The target was the dinitrogenase iron-molybdenum cofactor biosynthesis protein from Myxococcia.

Target sequence: MSGRLALPVRDGEGLQARLDAHFGRAPAFVVVDPDGTEPPRRLVNDGAQAEHGAGIGAAALLLRHGVTAVAAERFGPKAEQALRAGGVALFLAPGGLTVAEVLERFRAGTLARHERKVY

Starting minibinder sequence: NRKKRKALELVKEASRTFEEIKRKGSPGLRQASLVYETLMPVIRKLIKKGDYDTAIDILKDLIAYLKEVASQ

The two are predicted to dock like this:
């Protein structure tokens, strides 16, 4: 429960922002402290439109800001590798949810953990 | 170890490309610095623990990105 949870978002503000389907190319992230009283923060994803490295750019942004968990509908394999290598826990969230809805499930422990695939 | 040598070779290439970005004052230096300075410690940790395949994969993406920035 401690730490910072990040969610890729496409529109809306704060807890009412809606999840973007694509982690690395989302225009922004909302970062929340699931245990704290701090308001949500918005991080602009400046690398969203890069031809190469959008996933690792998004991962670097979140790692730089002390993110410890990410909930998203999908992760690209390069973003997943970079986030896991940096110690970030990954969770799957159904598409179409708001930040508030994902946060509620995260606090309740009902989000599925996204486990590393073995191949 | 061929994979370790490849990973270390790519570390040097990433470093050279980032130095070129700094020397030229390329647009995007701020974003490139964030990405490079954040990911290189992670990559070096992977190499230290022997996960060369993951390090190489991340390095190739990083280098492609840095070269795109350097060409601007």
């Amino acid at each position: 429960m401690s730490g910072r949870l990040a969610l890729p978002v496409r529109d809306g503000e704060g807890l009412q922002a809606r999840l973007d389907a694509h982690f690395g190319r989302a225009p922004a992230f909302v970062v929340v402290d699931p245990d704290g009283t701090e308001p949500p923060r918005r991080l602009v994803n400046d690398g969203a439109q890069a031809e190469h490295g959008a996933g690792i750019g998004a991962a670097a942004l979140l790692l730089r800001h002390g993110v410890t968990a990410v909930a998203a509908e999908r992760f690209g394999p390069k973003a997943e590798q970079a986030l896991r290598a940096g110690g970030v826990a990954l969770f799957l969230a159904p598409g179409g949810l708001t930040v508030a809805e994902v946060l509620e499930r995260f606090r309740a422990g009902t989000l599925a953990r996204h486990e590393r695939k073995v191949y | 170890n061929r994979k370790k040598r490849k990973a270390l070779e790519l570390v040097k290439e990433a470093s050279r490309t980032f130095e070129e970005i700094k020397r030229k004052g390329s647009p995007g230096l701020r974003q490139a610095s964030l990405v490079y300075e954040t990911l290189m410690p992670v990559i070096r940790k992977l190499i230290k623990k022997g996960d060369y395949d993951t390090a190489i994969d991340i390095l190739k993406d990083l280098i492609a990105y840095l070269k795109e920035v350097a060409s601007q």

All structures and effects described here came from computation, and none was measured in an experiment.

The first mutant put histidine in place of Ile58, on helix 3 of the binder, and ranked far lower than its parent, the starting design. Isoleucine had rested against Gln81 and Ala82 on a target helix. The mutant could not be placed reliably on the target, so its contacts were unknown. A polar ring was probably a poor substitute for an aliphatic side chain next to an alanine methyl group.

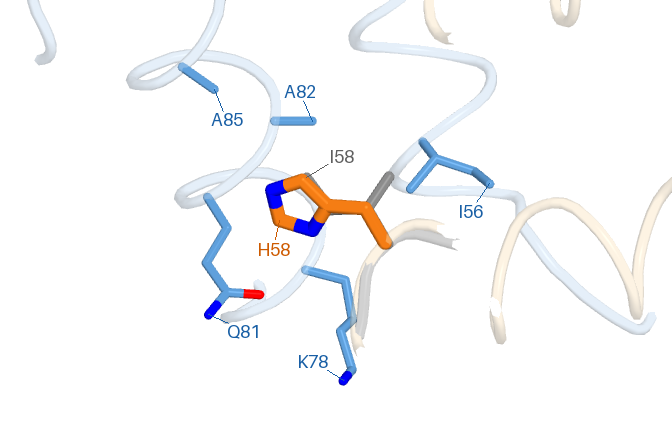
Histidine in place of Ile58, overlaid on the parent's pose near target Gln81 and Ala82, with the old side chain gray, the new one orange and target residues blue. Here and below, any dashes link polar atoms that lie close in one sampled model; only those that persist from model to model count as bonds in the text.

Leucine in place of the same Ile58 left predicted binding about unchanged. Leucine kept the contacts with target Gln81 and Ala82, and binder Asp61 gained a salt bridge to target Lys78. The site seemed to accept an aliphatic residue of this size with either branching pattern. A tie did not displace the parent, so isoleucine stayed.

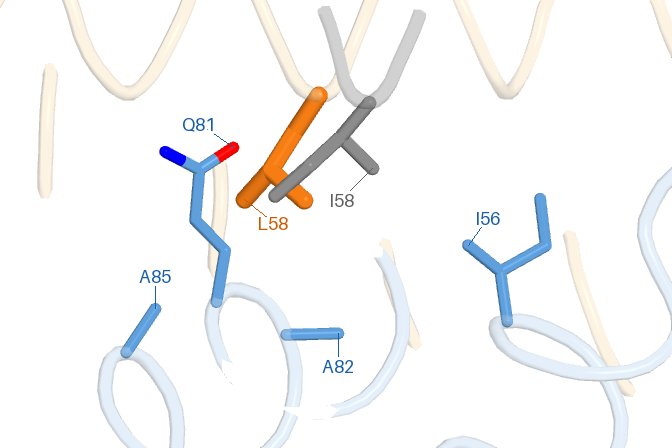
Leucine in place of Ile58, with target Ile56, Gln81, Ala82 and Ala85.

Phenylalanine in place of Leu62, also on helix 3, was strongly disfavored by the calculation. Leucine had only grazed target Ile56, whereas the ring lay against it, so the contacts alone did not explain the loss. One possibility was that the larger, stiffer side chain disturbed the fit between the binder's own helices.

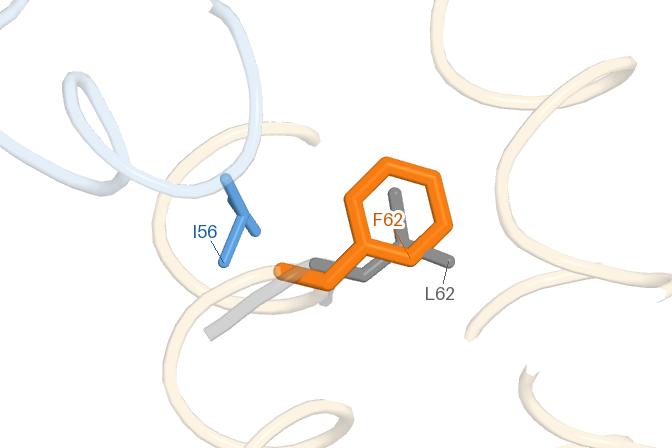
Phenylalanine in place of Leu62, beside target Ile56.

On binder helix 2, serine in place of Leu39 was predicted to diminish binding sharply. Leucine had covered Ile56 and Ala60, a nonpolar patch on a target helix, and serine scarcely reached either. A short, polar side chain presumably left this patch poorly buried, giving up the benefit of shielding hydrocarbon from water.

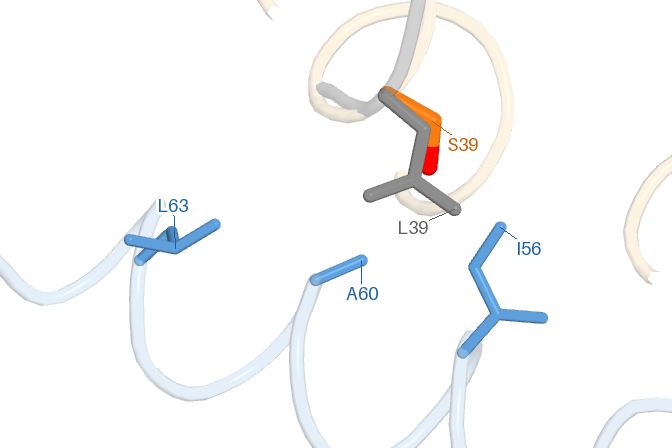
Serine in place of Leu39, with target Ile56, Ala60 and Leu63.

A mutant with tryptophan in place of Leu46, farther along helix 2, ranked far lower than the parent. Both side chains touched target Ala85, and the contacts offered no clear cause. The indole may have been too bulky for a space that leucine already filled.

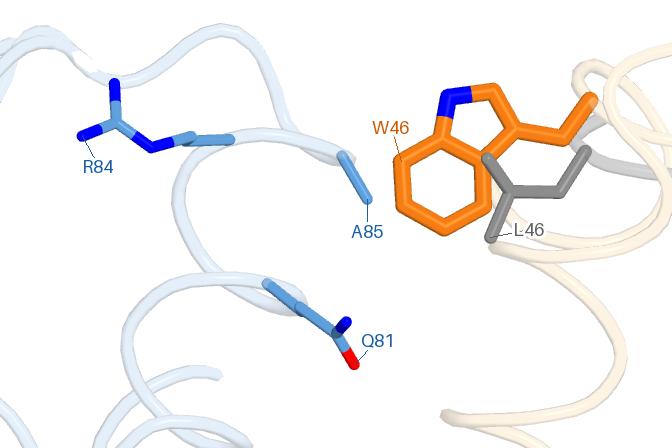
Tryptophan in place of Leu46, near target Gln81, Arg84 and Ala85.

Valine in place of Thr38, on helix 2, was favored by the calculation, and this mutant became the parent. Threonine had sat against target Ala60 and Leu63; valine kept both and also reached Arg64. Elsewhere, binder Asp61 formed a salt bridge with target Lys78, and binder Tyr65 met target Gly53. Valine has nearly the shape of threonine, with a methyl group instead of the hydroxyl, so it probably matched this largely nonpolar surface better without needing more room.

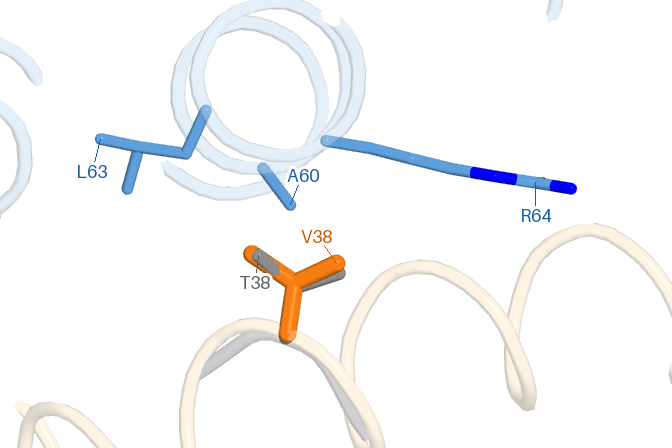
Valine in place of Thr38, with target Ala60, Leu63 and Arg64.

Tryptophan in place of Gln31, on helix 2, was predicted to boost binding and was carried forward with Val38. Glutamine had made only glancing contact with target Asp46, Gly47 and Gly57. Tryptophan lay across these residues and extended to Asn45 and Leu61, bridging a target loop and the neighboring helix. Glycines leave the backbone exposed, which likely gave the broad, flat ring a surface to rest on. Other contacts shifted too: binder Val35, for example, traded target Ile56 for Gly57, and binder Leu34 lost touch with target Arg64.

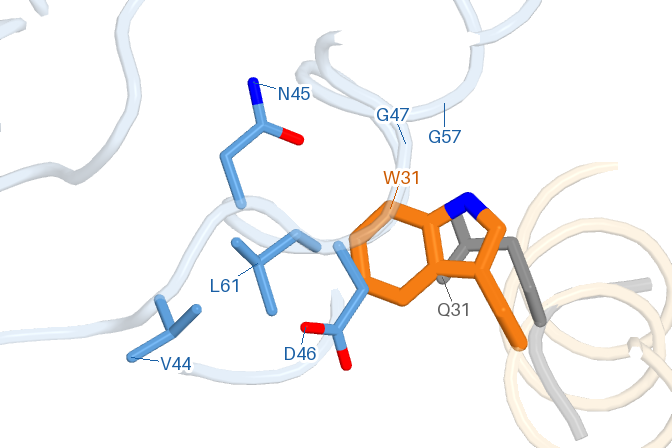
Tryptophan in place of Gln31, with target Asn45, Asp46, Gly47, Gly57 and Leu61.

With leucine in place of Val38, the design ranked far lower than its new parent. Leucine touched the same target residues, Ala60, Leu63 and Arg64, and binder Leu62 even gained a contact with target Ile56, so no missing contact accounted for the drop. Taken together, threonine, valine and leucine suggested that position 38 needed a side chain both nonpolar and compact.

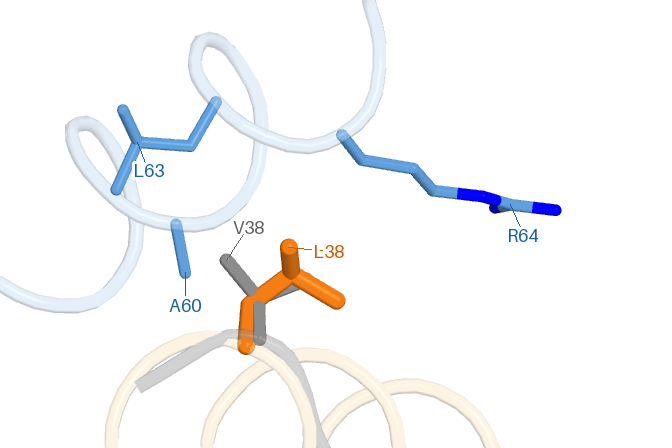
Leucine in place of Val38, with target Ala60, Leu63 and Arg64.

The next mutant combined arginine in place of Leu34 and alanine in place of Val35, on helix 2, with aspartate in place of Glu68, on helix 3. It was disfavored by the calculation. Arginine still touched target Ala60 and Leu61 and added a salt bridge to Asp46, but alanine lost target Gly57 and hardly reached Ala60. Aspartate leaned on target His52 without the hydrogen bonds that glutamate had made to the backbone of Glu51 and His52. Binder Trp31 also lost target Gly57 and Leu61, and binder Leu39 lost target Ile56. Looser packing along helix 2 may have outweighed the salt bridge and the contacts gained elsewhere, though no single replacement could be blamed.

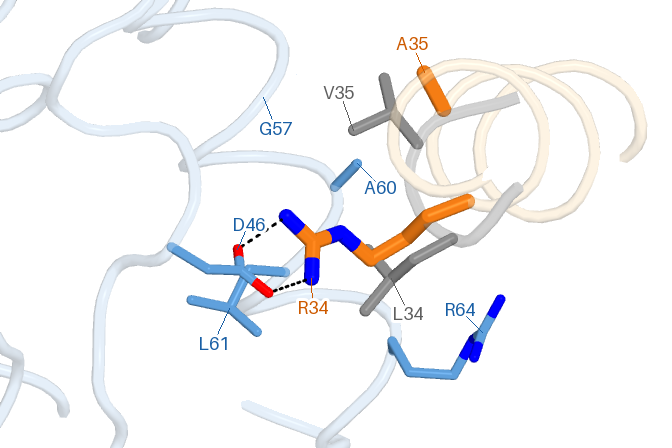
Arginine in place of Leu34 and alanine in place of Val35, with target Asp46, Gly57, Ala60 and Leu61.

Methionine in place of Leu34, serine in place of Asp57 and glutamate in place of Asp61 together ranked higher, and all three passed into the parent. Methionine kept target Ala60 and Leu61 and added Arg64. On helix 3, serine preserved a hydrogen bond to target Gln81 while giving up contact with Lys78. Glutamate still lay against target Ile56 and Lys78, but exchanged the salt bridge to that lysine for a hydrogen bond to the backbone of Gly53. Binder Leu62 also settled against target Ile56. The longer reach of methionine and glutamate plausibly helped, but the credit belonged to the set.

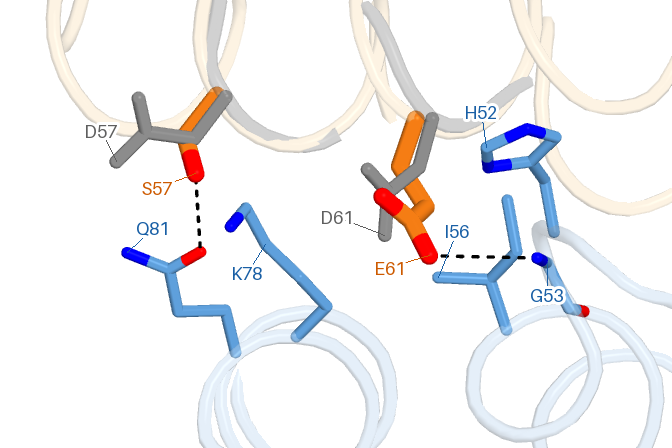
Glutamate in place of Asp61 and serine in place of Asp57, with target Gly53, Ile56, Lys78 and Gln81.

Aspartate in place of Glu68, this time alone, ranked level with the parent and was not kept. Glutamate had hydrogen-bonded to the backbone of target Glu51 and His52; aspartate instead rested on His52 and formed a hydrogen bond with it. Either acid sat close to the negative charge of target Glu51, so shortening the side chain apparently swapped comparable contacts without removing the repulsion.

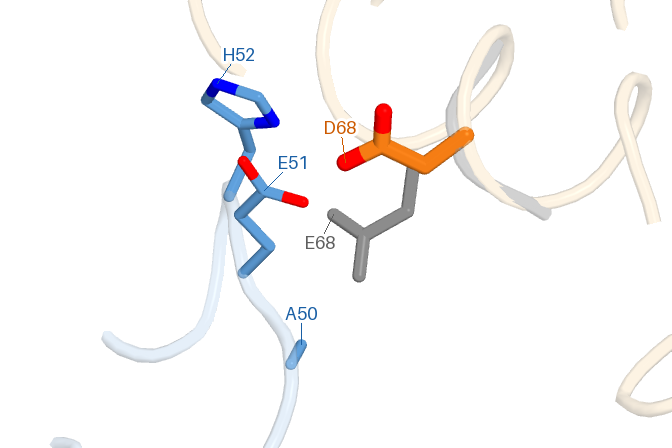
Aspartate in place of Glu68, with target Ala50, Glu51 and His52.

Phenylalanine in place of Ala64, on helix 3, was neither favored nor disfavored, and alanine stayed. Both residues touched target His52. With the ring present, binder Glu61 lost its hydrogen bond to target Gly53, and binder Tyr65 lost target Ala50 and His52. Any benefit of setting an aromatic ring against the histidine may have been canceled by these losses.

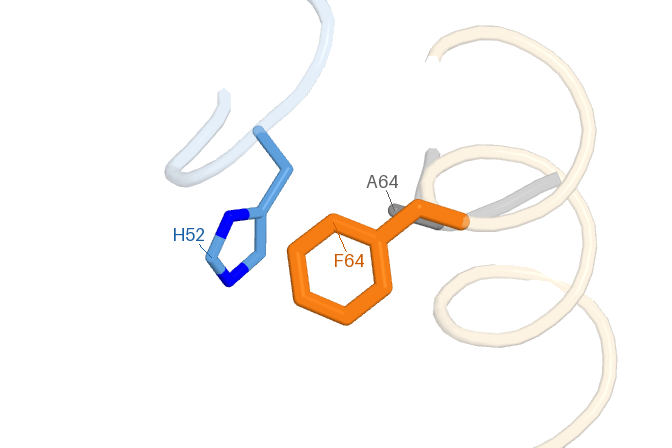
Phenylalanine in place of Ala64, beside target His52.

Threonine in place of the adjacent Tyr65 had little effect on predicted binding and was not adopted. Tyrosine had contacted Ala50 and His52 in a target loop, whereas threonine contacted His52 and Gly53. Binder Trp31 gained target Ala50 but lost Asn45, Gly57 and Leu61. The contacts did not show why this rearrangement cost so little, but a ring at position 65 appeared dispensable.

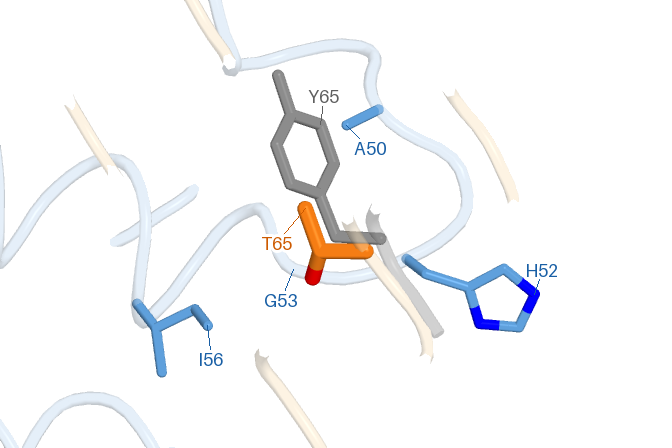
Threonine in place of Tyr65, with target Ala50, His52, Gly53 and Ile56.

A mutant carrying threonine in place of Ser57 ranked about even with the parent, which was retained. Serine's hydrogen bond to target Gln81 disappeared, and threonine only brushed that residue and Lys78. Binder Ile58 also lost target Gln81, while binder Glu61 gained a salt bridge to target Lys78. Either the hydrogen bond was worth little, as is common where water competes, or the salt bridge may have compensated.

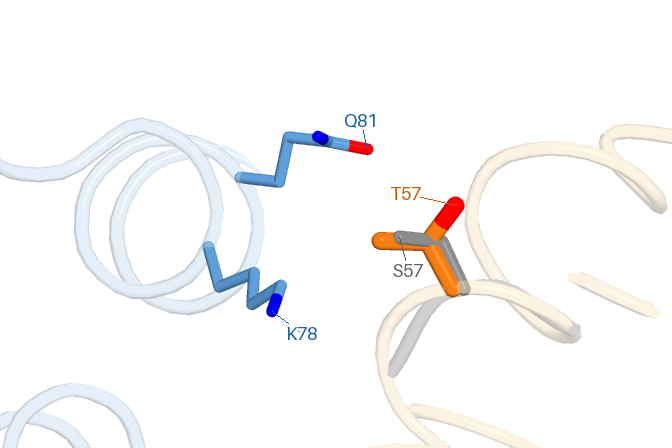
Threonine in place of Ser57, with target Lys78 and Gln81.

Histidine in place of Trp31, methionine in place of Leu39 and tyrosine in place of Glu68 were jointly predicted to diminish binding. Histidine retained target Asp46 and Gly47 but not Asn45, Gly57 or Leu61. Methionine covered target Ile56 and Ala60 as leucine had, and tyrosine lay along target Ala50, Glu51 and His52 without glutamate's backbone hydrogen bonds. Binder Leu46, Ile58 and Tyr65 lost contacts as well. The smaller ring at position 31, no longer spanning loop and helix, was a plausible contributor, although it was not tested alone.

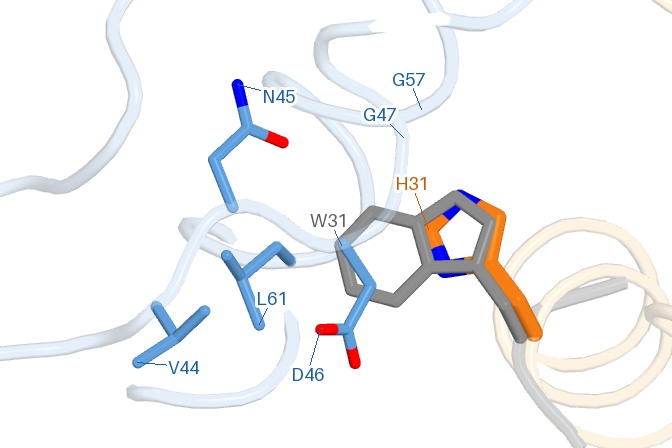
Histidine in place of Trp31, with target Asn45, Asp46, Gly47, Gly57 and Leu61.

Phenylalanine in place of Glu68 made no appreciable difference to the ranking, and glutamate remained. The ring rested against target Glu51 and His52, while binder Tyr65 lost target Ala50. Removing the carboxylate eliminated both the backbone hydrogen bonds and the like charge beside target Glu51, so a loss and a gain may have roughly balanced.

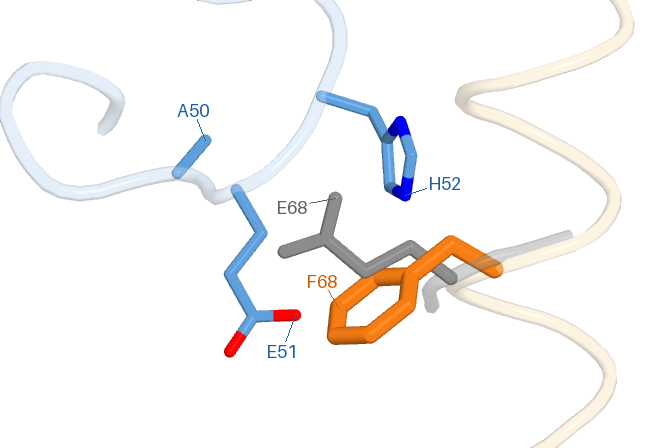
Phenylalanine in place of Glu68, with target Ala50, Glu51 and His52.

Leucine in place of Ile58, now made in the current parent, again produced a near tie and was not kept. Both isomers contacted target Gln81 and Ala82, although binder Tyr65 lost target Ala50 in the mutant. The same outcome in two backgrounds strengthened the inference that these residues were interchangeable here.

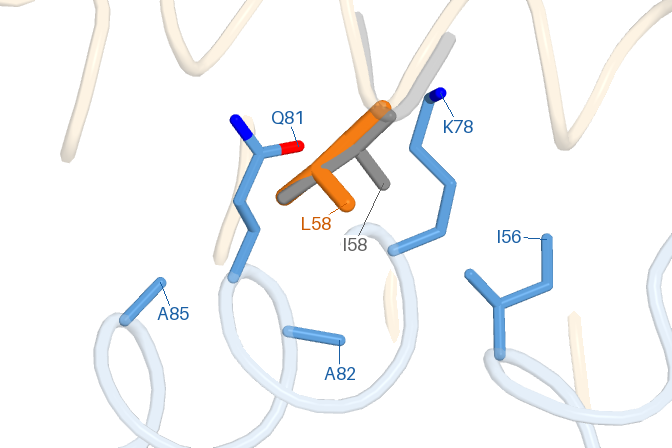
Leucine in place of Ile58, with target Lys78, Gln81, Ala82 and Ala85.

Another mutant brought together phenylalanine in place of Met34, methionine in place of Leu39 and aspartate in place of Ser57, and it ranked lower than the parent. Phenylalanine kept target Ala60, Leu61 and Arg64, and aspartate kept the hydrogen bond to target Gln81. The new methionine held target Ala60 but lost Ile56, and binder Trp31 lost target Asn45. Poorer coverage of target Ile56 would fit the earlier result with serine at position 39, but the three effects could not be separated.

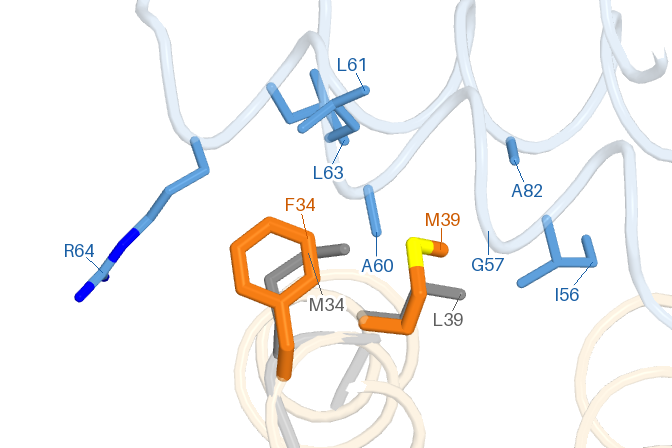
Phenylalanine in place of Met34 and methionine in place of Leu39, with target Ile56, Ala60, Leu61 and Arg64.

The best design overall therefore carried five replacements: tryptophan in place of Gln31, methionine in place of Leu34, valine in place of Thr38, serine in place of Asp57 and glutamate in place of Asp61. It ranked far higher than the starting design, and its interface was predicted with confidence.

Final minibinder sequence: NRKKRKALELVKEASRTFEEIKRKGSPGLRWASMVYEVLMPVIRKLIKKGDYDTAISILKELIAYLKEVASQ

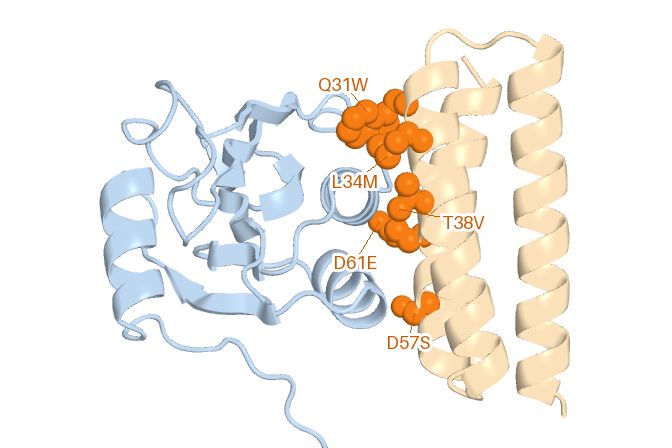
The whole final complex, with the target pale blue, the binder pale orange and the side chains that differ from the start as orange spheres.

Against this target, the predictions favored a binder whose helix 2 laid closely fitted nonpolar side chains along the target helix from Ile56 to Arg64. They preferred tryptophan at binder position 31, spanning target Gly47 and Gly57, a compact valine at 38 against target Ala60 and Leu63, and leucine at 39 over target Ile56 and Ala60. Binder Met34 and Val35 completed this face, though neither was tested alone. Against target Gln81, Ala82 and Ala85, medium-sized aliphatic residues fared best: leucine at binder position 46 and isoleucine or leucine at 58, alongside the untested Val42.

On helix 3, binder Ser57 and Glu61 supplied hydrogen bonds to target Gln81 and the Gly53 backbone, and were favored as a set with Met34. Binder positions 64, 65 and 68, facing the target loop around His52, tolerated each single replacement tried without a clear gain.

The predictions argued against serine at binder position 39, histidine at 58, and extra bulk at 38, 46 or 62. Combinations that shrank position 31 or 35 also ranked lower. An added contact or salt bridge was no guarantee of better predicted binding; covering the target's nonpolar surface with side chains of matching size appeared to matter more.